# Fitting a minibinder to a PaaI family thioesterase

The surface this binder covers is an exposed stretch of strands, flanked by loops and the target's first helix, where small hydrophobic patches lie among charged side chains. The target is a PaaI family thioesterase from Eubacteriales, and the binder has 66 residues.

Target sequence: MGDALVYLRNRQENGGYNGMHGLHVAAVGEGYAEVLLPASEKILNPLGDVHGGAIYTLCDVAAGTAAASRGRVGVTLSANVNYLRPGRAGEALTAVTKEIKHGRQTAVYEVEVTQGARAIASAVFTMFYVDRELKTLP

Starting binder: SLEEELNRPLTPEEREKTFQILANELRKAGLSEKVVRQFRRSISSVKRPSLASAIFLFEKTLKYHQ

Co-folded model of the target and the binder:
Amino acid sequence: MGDALVYLRNRQENGGYNGMHGLHVAAVGEGYAEVLLPASEKILNPLGDVHGGAIYTLCDVAAGTAAASRGRVGVTLSANVNYLRPGRAGEALTAVTKEIKHGRQTAVYEVEVTQGARAIASAVFTMFYVDRELKTLP
Amino acid sequence: SLEEELNRPLTPEEREKTFQILANELRKAGLSEKVVRQFRRSISSVKRPSLASAIFLFEKTLKYHQ
Repeated sequence: MGDALVYLRNRQENGGYNGMHGLHVAAVGEGYAEVLLPASEKILNPLGDVHGGAIYTLCDVAAGTAAASRGRVGVTLSANVNYLRPGRAGEALTAVTKEIKHGRQTAVYEVEVTQGARAIASAVFTMFYVDRELKTLP
Repeated sequence: SLEEELNRPLTPEEREKTFQILANELRKAGLSEKVVRQFRRSISSVKRPSLASAIFLFEKTLKYHQ
């Protein structure tokens, strides 16, 4: 079951704005998501580190995927991201969610972003559930 | 199915075997041991690695460093 959802989420995230990042959904569980942001020159800031916007998008996709694992479509209501260390160019970043709350209209996810043992970012995302369907974008 | 097999979690033995095969392919492509160590760190940070995730990281590593 989780393997089929991994496939579906990857198709859903391969297009549009998120697809520009080349993200990969590695695992999906009940309120759990693991998403990878691969090495790419396209996501670097002028200092040559991974752009904070790309790290935000990684976290946003991870939180949205965790909500999807509960059978819900969530849009981001609010988010706080703390950038703890620069993301190194040339290595992938991994985001892992922890479900803090799964409510009737909202959910709250912590998202931890790492590069190997390095803690890159820590975030909290509040997701608001909507009655809409996800599309596959070019 | 192929999709189920690609996306199932790998055992620790399978993870190491997969890494060694892909690391050797990076070396054959002329990439340094520094890049192989970066690849190891990337794949090792995945909590629930699958063959699909390992291949994904390999292809992106190859593309970025070539």

Every structure and binding effect here comes from computation, not experiment. Mutations are always in the binder, and each trial builds on the current lead, initially the starting design.

## Trial 1: E4L, R48A, Y64I

Binder Glu4 grazes target Asp3. Loop residue Arg48 packs against target Ala27 and Tyr32, and Tyr64, in helix 4, covers the target loops at Ala39–Glu41 and Ala89–Gly90. Can these mutations be regarded as beneficial?

Result: No, they are predicted to be highly detrimental. No reliable pose emerges. Shrinking two well-packed side chains at once may be the cause.

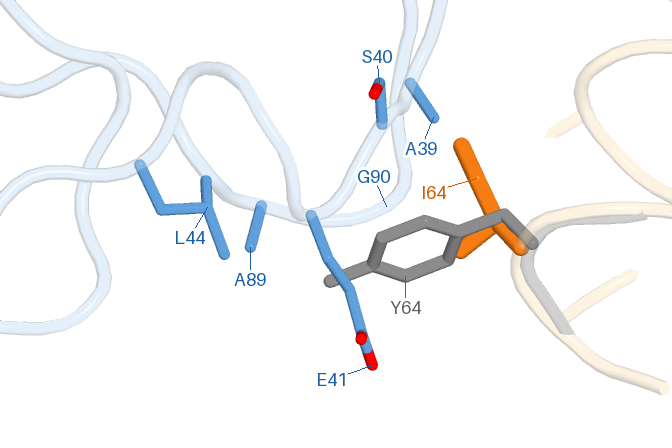
Y64I overlaid on the lead's pose near target Ala39–Glu41, with the old side chain gray, the new one orange and target residues blue. Throughout, dashed lines are the polar contacts of just the one model drawn; the text goes by what most predictions agree on, which may be fewer bonds.

## Trial 2: S42M

Ser42, in binder helix 3, hydrogen-bonds to the backbone of target Ala92. With methionine here, which way would binding move?

Result: Downward, by prediction. The binder's placement becomes uncertain, perhaps because methionine is bulkier and lacks the hydroxyl.

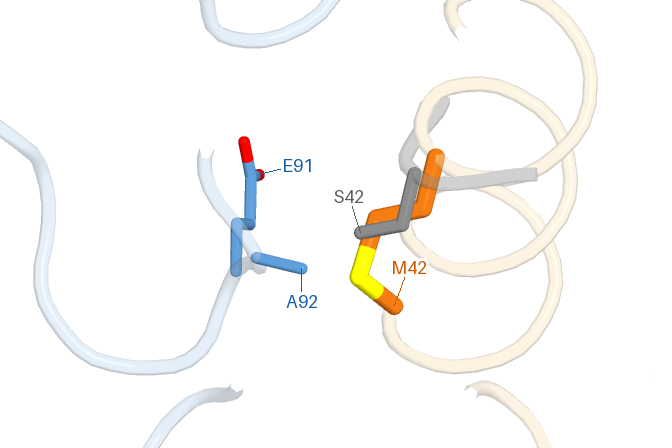
S42M beside target Glu91 and Ala92.

## Trial 3: N7S, S45D, L57I

Binder Asn7 brushes target Asp3 and Val6, Ser45 lies loosely by target Thr94, Thr114 and Gly116, and Leu57 rests on target Leu36. Is this set an upgrade?

Result: No, it is a predicted sideways move. Asp45 hydrogen-bonds to target Thr114 and the Gly116 and Ala117 backbone, Ser7 meets Asp3, and Ile57 keeps Leu36. Binder Ser42 loses its hydrogen bond, which may offset the gains.

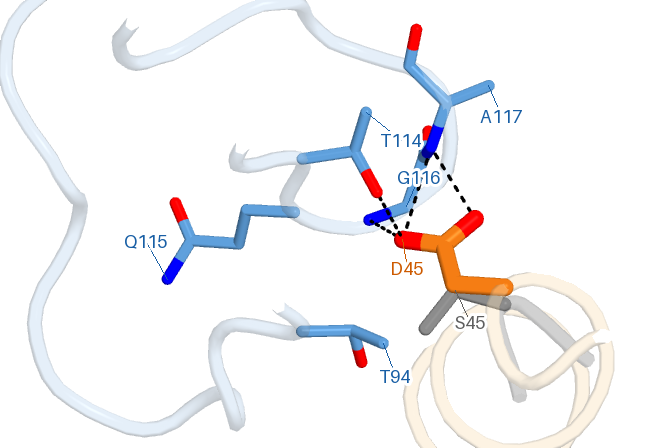
S45D near target Thr94, Thr114, Gly116 and Ala117.

## Trial 4: V46H, L57A, Y64F

Binder Val46 and Leu57 both pack on target Leu36, while Tyr64 spans two target loops. Do these mutations hurt binding?

Result: Yes, predicted binding suffers badly, with no dependable pose. Phenylalanine retains the ring at 64, but its effect cannot be separated from disturbing two hydrophobic partners of Leu36.

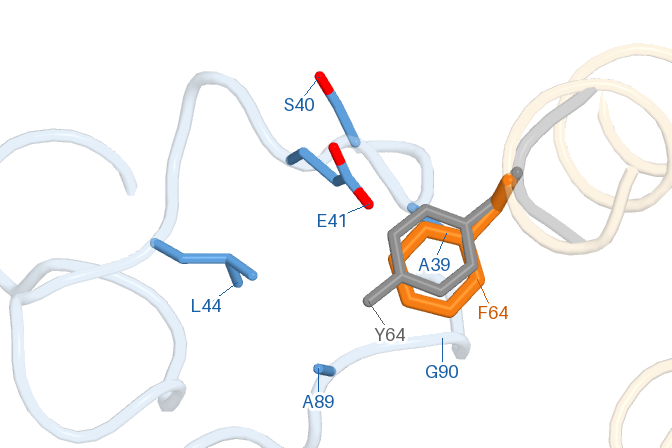
Y64F overlaid on the lead's pose near target Ala39–Glu41 and Gly90.

## Trial 5: R41L

Arg41, in binder helix 3, forms a salt bridge with target Glu91 but sits near the like-charged target Arg88. Is leucine beneficial here?

Result: No, it is modelled as detrimental. Leu41 only skims target Glu91 and Gly116, apparently giving up the bridge for little packing.

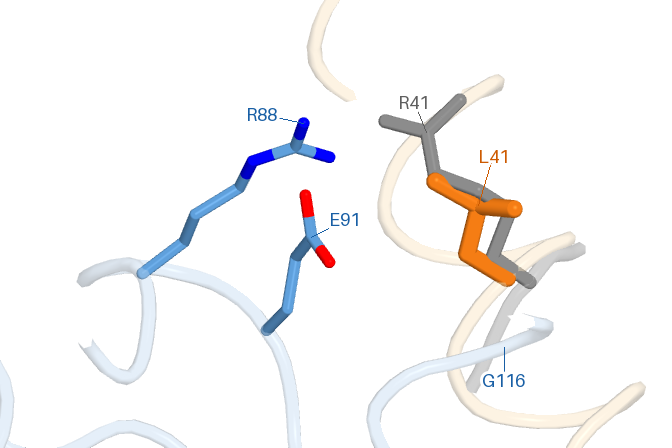
R41L among target Arg88, Glu91 and Gly116.

## Trial 6: R41I

Suppose isoleucine replaces the same arginine, between target Glu91 and Arg88. Where would binding go?

Result: Probably nowhere; the prediction stays flat. Ile41 packs on target Glu91, so the salt bridge seems replaceable. Its branch near the backbone may fit better than leucine's.

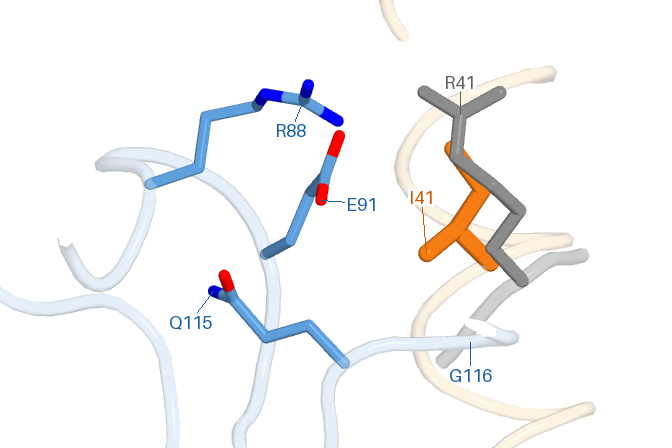
R41I among target Arg88, Glu91, Gln115 and Gly116.

## Trial 7: N7K, K47R, F56S

Binder Asn7 has only glancing contacts, Lys47 packs and makes a backbone hydrogen bond with target Glu34, and Phe56 covers target His24, Leu36 and Pro38. Is this an upgrade?

Result: No, it is a steep predicted downgrade, without a convincing pose. Stripping the ring from that hydrophobic patch is the likeliest cause, though it is not tested alone.

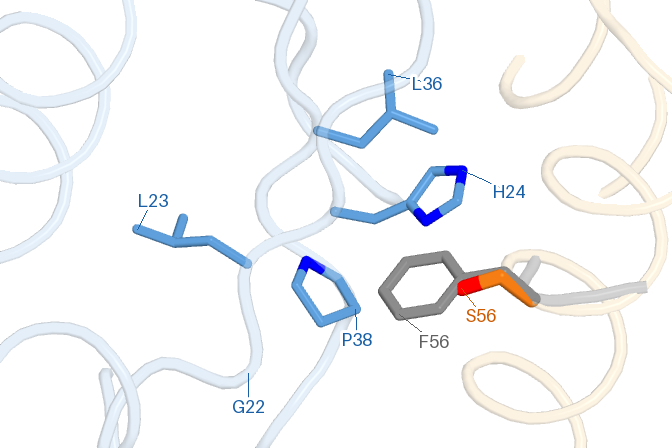
F56S overlaid on the lead's pose near target His24, Leu36 and Pro38.

## Trial 8: E4K, V46N, Y64K

Binder Glu4 hardly reaches the target, whereas Val46 touches target Leu36 and Tyr64 lies across the loops. Does binding suffer with these replacements?

Result: Yes, severely, in the prediction. No clear pose is found. Polar side chains at 46 and 64 may be poor substitutes for nonpolar packing.

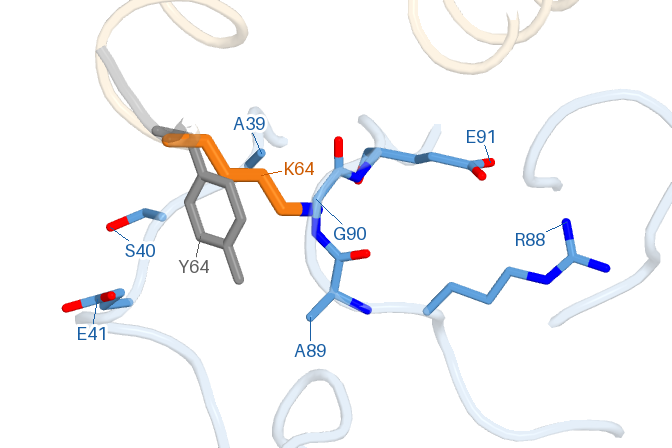
Y64K overlaid on the lead's pose near target Ala39–Glu41 and Arg88–Glu91.

## Trial 9: R48K, K60Q, Y64A

Binder Arg48 leans on target Ala27 and Tyr32, Lys60 on target Pro38, and Tyr64 on the adjoining loops. Do these mutations benefit engagement?

Result: No, the computed effect is strongly detrimental, and the pose is unresolved. Alanine cannot cover what tyrosine does, although the other mutations may contribute.

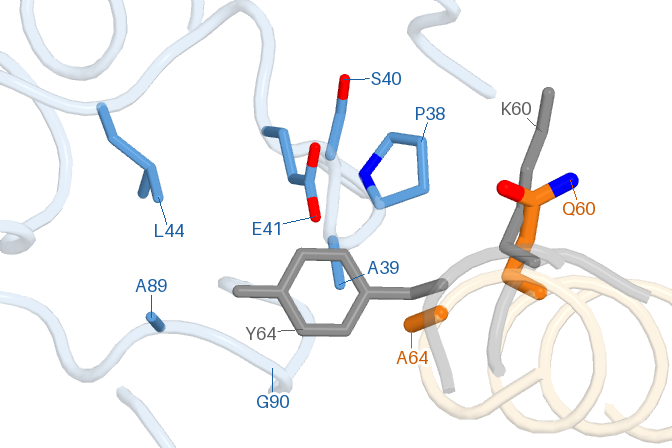
Y64A and K60Q near target Pro38–Glu41 and Gly90.

## Trial 10: E4W, K60R, Y64D

Binder Glu4 sits at the fringe by target Asp3, Lys60 touches target Pro38, and Tyr64 reaches target Glu41. If the current lead acquires these mutations, which way does binding move?

Result: Sharply downward, most likely, with no trustworthy pose. Aspartate removes the ring and could repel target Glu41.

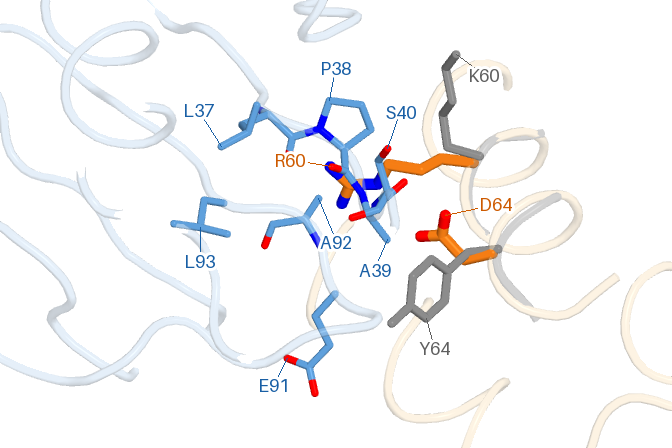
Y64D and K60R overlaid on the lead's pose near target Pro38–Ser40 and Glu91.

## Trial 11: A52M

Ala52, in binder helix 4, just brushes target His24. Is methionine an upgrade?

Result: No, it is a predicted downgrade. Met52 still scarcely meets His24, and the contacts do not explain the decline.

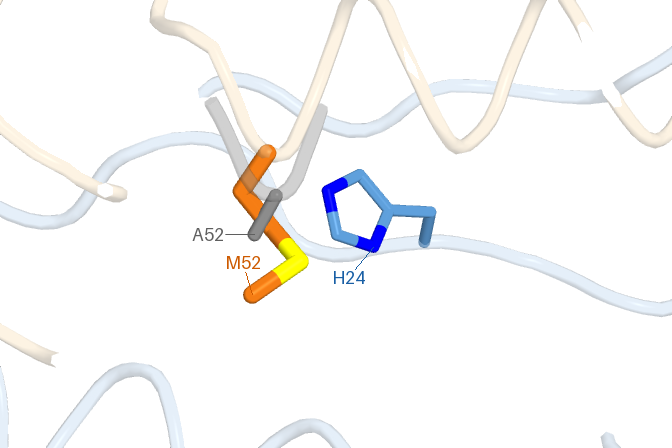
A52M beside target His24.

## Trial 12: S42V, S45H, Y64R

Binder Ser42 bonds to the target Ala92 backbone, Ser45 lies lightly near target Thr94, and Tyr64 packs on the loops. Does this combination hurt?

Result: Yes, predicted binding falls heavily, and no settled pose remains. Losing both the Ser42 hydroxyl and the Tyr64 ring could explain it.

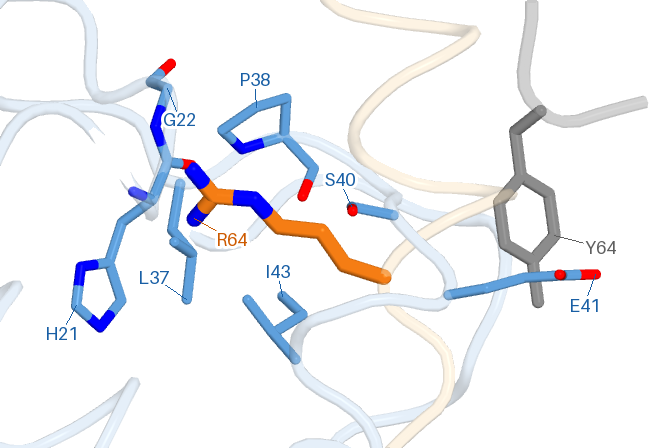
Y64R overlaid on the lead's pose near target Pro38, Ser40 and Glu41.

## Trial 13: E3R

Glu3, in binder helix 1, packs against target Tyr7. Can reversing its charge be considered beneficial?

Result: No, it is computed to be inconsequential. Arg3 keeps target Tyr7 and adds Ala4, suggesting that this edge tolerates either charge.

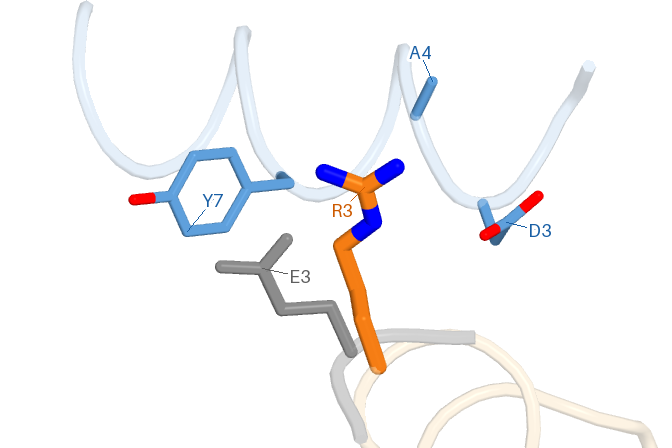
E3R near target Asp3, Ala4 and Tyr7.

## Trial 14: K60E

Lys60, in binder helix 4, rests on target Pro38. With glutamate instead, which direction would binding take?

Result: Upward, by prediction, and K60E enters the current lead. Glu60 still packs on Pro38, while binder Tyr64 gains a hydrogen bond to target Glu41 and binder Ser53 loses one to target His24. The benefit may be indirect, since Glu60 finds no new partner.

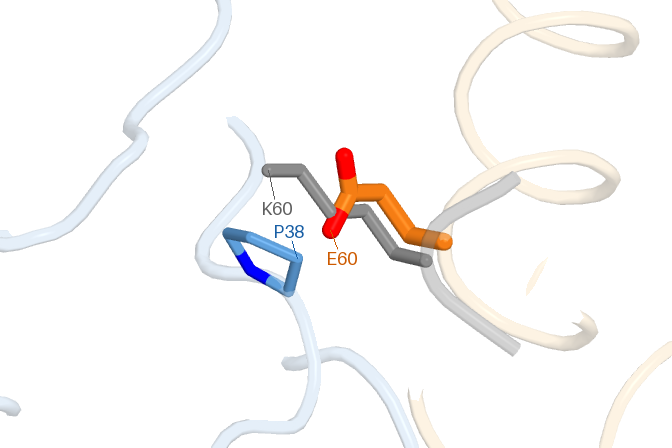
K60E beside target Pro38.

## Trial 15: A52L

Binder Ala52 still makes only faint contact with target His24. Is leucine an upgrade over the current lead?

Result: No, it is a large predicted downgrade. Leu52 does pack on His24, but binder Ser45 loses target Thr94 and binder His65 loses target Gly90. As with methionine, hydrophobic bulk seems ill-suited to this polar spot.

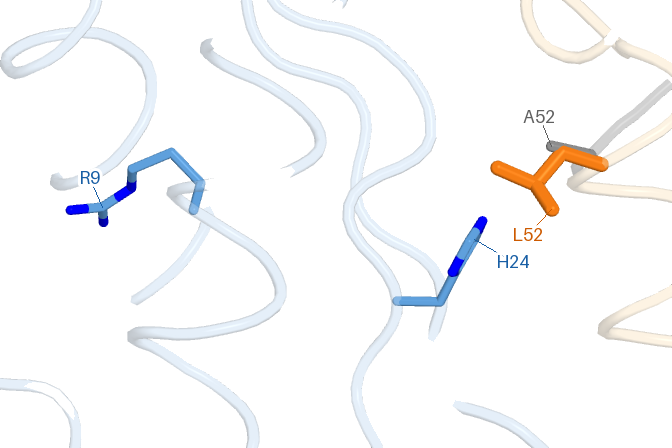
A52L near target Arg9 and His24.

## Trial 16: P9V, R41I, P49L

Binder Pro9 and Pro49 occupy loops with no lasting target contact, and Arg41 pairs with target Glu91. Do these mutations hurt binding?

Result: No, they are predicted to help, and all three carry forward. Ile41 packs on target Glu91, binder Ser42 packs on target Ala92, and Ser53 regains its bond to target His24. Val9 and Leu49 stay off the interface. R41I alone is neutral in trial 6, so loop changes or the Glu60 background may matter.

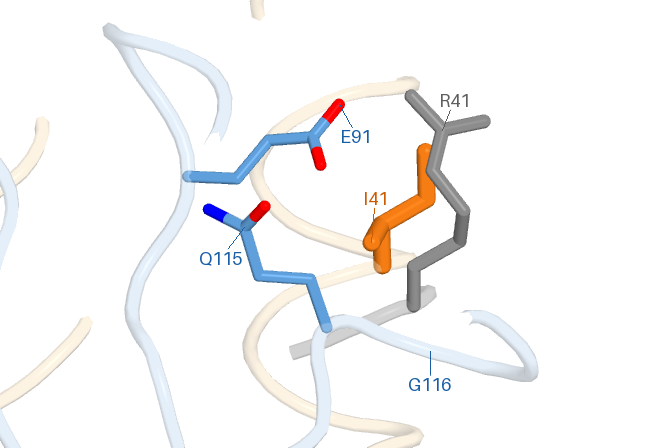
R41I near target Glu91, Gln115 and Gly116.

## Trial 17: S45Q, S53T, E60Q

Binder Ser45 now hydrogen-bonds to the target Gly116 backbone, Ser53 bonds to target His24, and Glu60 packs on target Pro38. Is this set beneficial?

Result: No, it is modelled as very detrimental. Gln45 adds hydrogen bonds to target Ala92 and Thr94, Thr53 adds packing on target His24 and Ala26, and Gln60 keeps Pro38. Yet binder Gln38, Ile41 and Ser42 all lose contacts. Glutamine at 45 may displace helix 3, and the favorable charge at 60 is also gone.

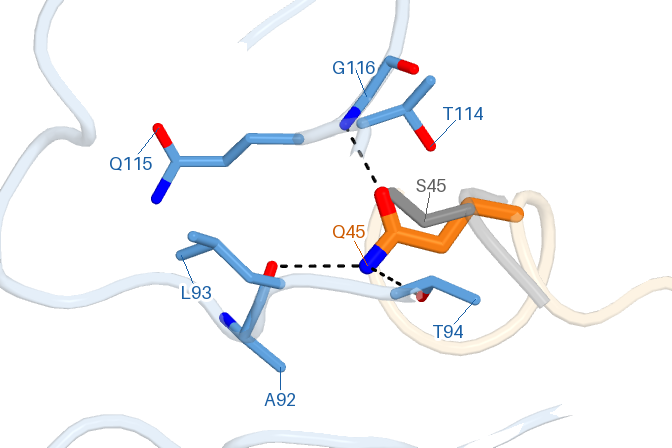
S45Q near target Ala92, Thr94 and Gly116.

## Trial 18: L22F, A52E, H65F

Leu22, in binder helix 2, has no stable target contact. Binder Ala52 grazes target Arg9, and His65 grazes target Gly90. Where would these mutations send binding?

Result: Upward, most likely, and all three join the current lead. Glu52 forms a salt bridge with Arg9 and hydrogen-bonds to target His24, which binder Ser53 releases. Phe65 packs on Gly90, and Phe22 stays clear of the target. Glutamate plausibly suits these polar neighbors better than methionine or leucine, but no mutation here is isolated.

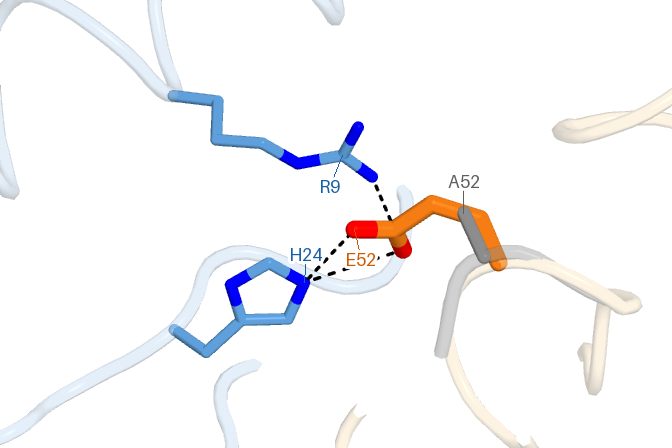
A52E near target Arg9 and His24.

## Trial 19: I41V, S45D, S53R

Binder Ile41 packs on target Glu91 and Gln115, Ser45 bonds to target Gly116, and Ser53 brushes target Ala26 and Leu36. Is this an upgrade?

Result: No, it is a major predicted downgrade, with no credible pose. Asp45 is tolerated in trial 3, so suspicion leans toward a bulky Arg53 or reduced packing from Val41.

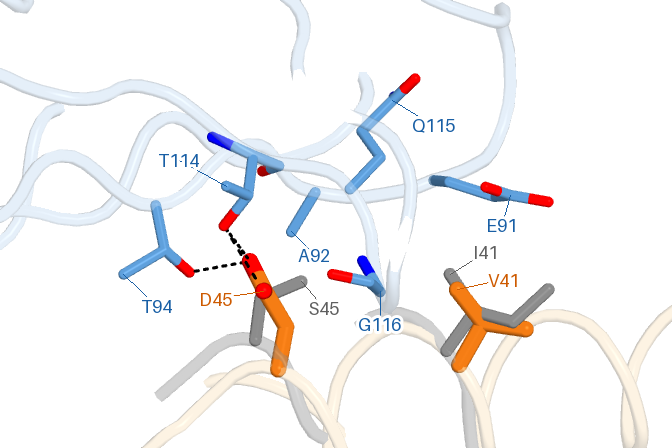
S45D and I41V near target Glu91, Thr94 and Thr114–Gly116.

## What does this target want from a binder?

The best design comes from trial 18 and carries P9V, L22F, R41I, P49L, A52E, K60E and H65F. Its modelled interface is confident, and its predicted binding is far better than at the start.

Final binder: SLEEELNRVLTPEEREKTFQIFANELRKAGLSEKVVRQFRISISSVKRLSLESAIFLFEETLKYFQ

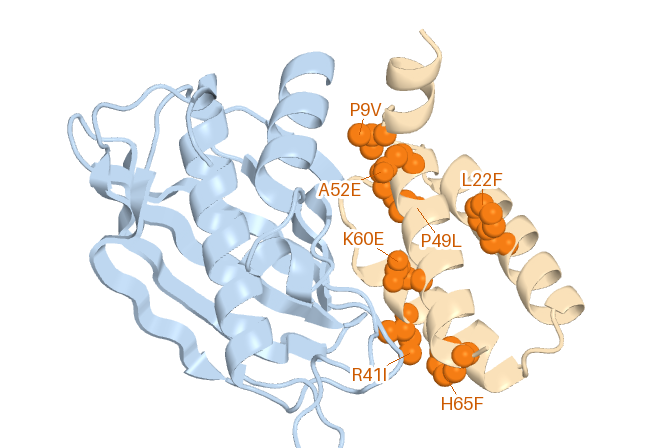
The final complex, with the target pale blue, the binder pale orange and side chains that differ from the start as orange spheres.

The predictions favor a hydrophobic center, with binder Phe56 and Leu57 on the patch around target Leu36, and aromatic rings at 64 and 65 against the target loops. Every variant replacing Tyr64 fares far worse, though always alongside other mutations. Binder Lys47 and Arg48 hold target Glu34 through backbone hydrogen bonds.

Around that center, they favor glutamate at binder position 60 and, with less direct evidence, at 52, facing target Arg9 and His24. In helix 3, isoleucine is preferred to leucine at 41, and small serines at 42 and 45 bond to the target backbone.

They disfavor hydrophobic bulk at 42 or 52, sets of mutations that strip the central packing, and extra hydrogen bonds gained at the expense of neighboring contacts.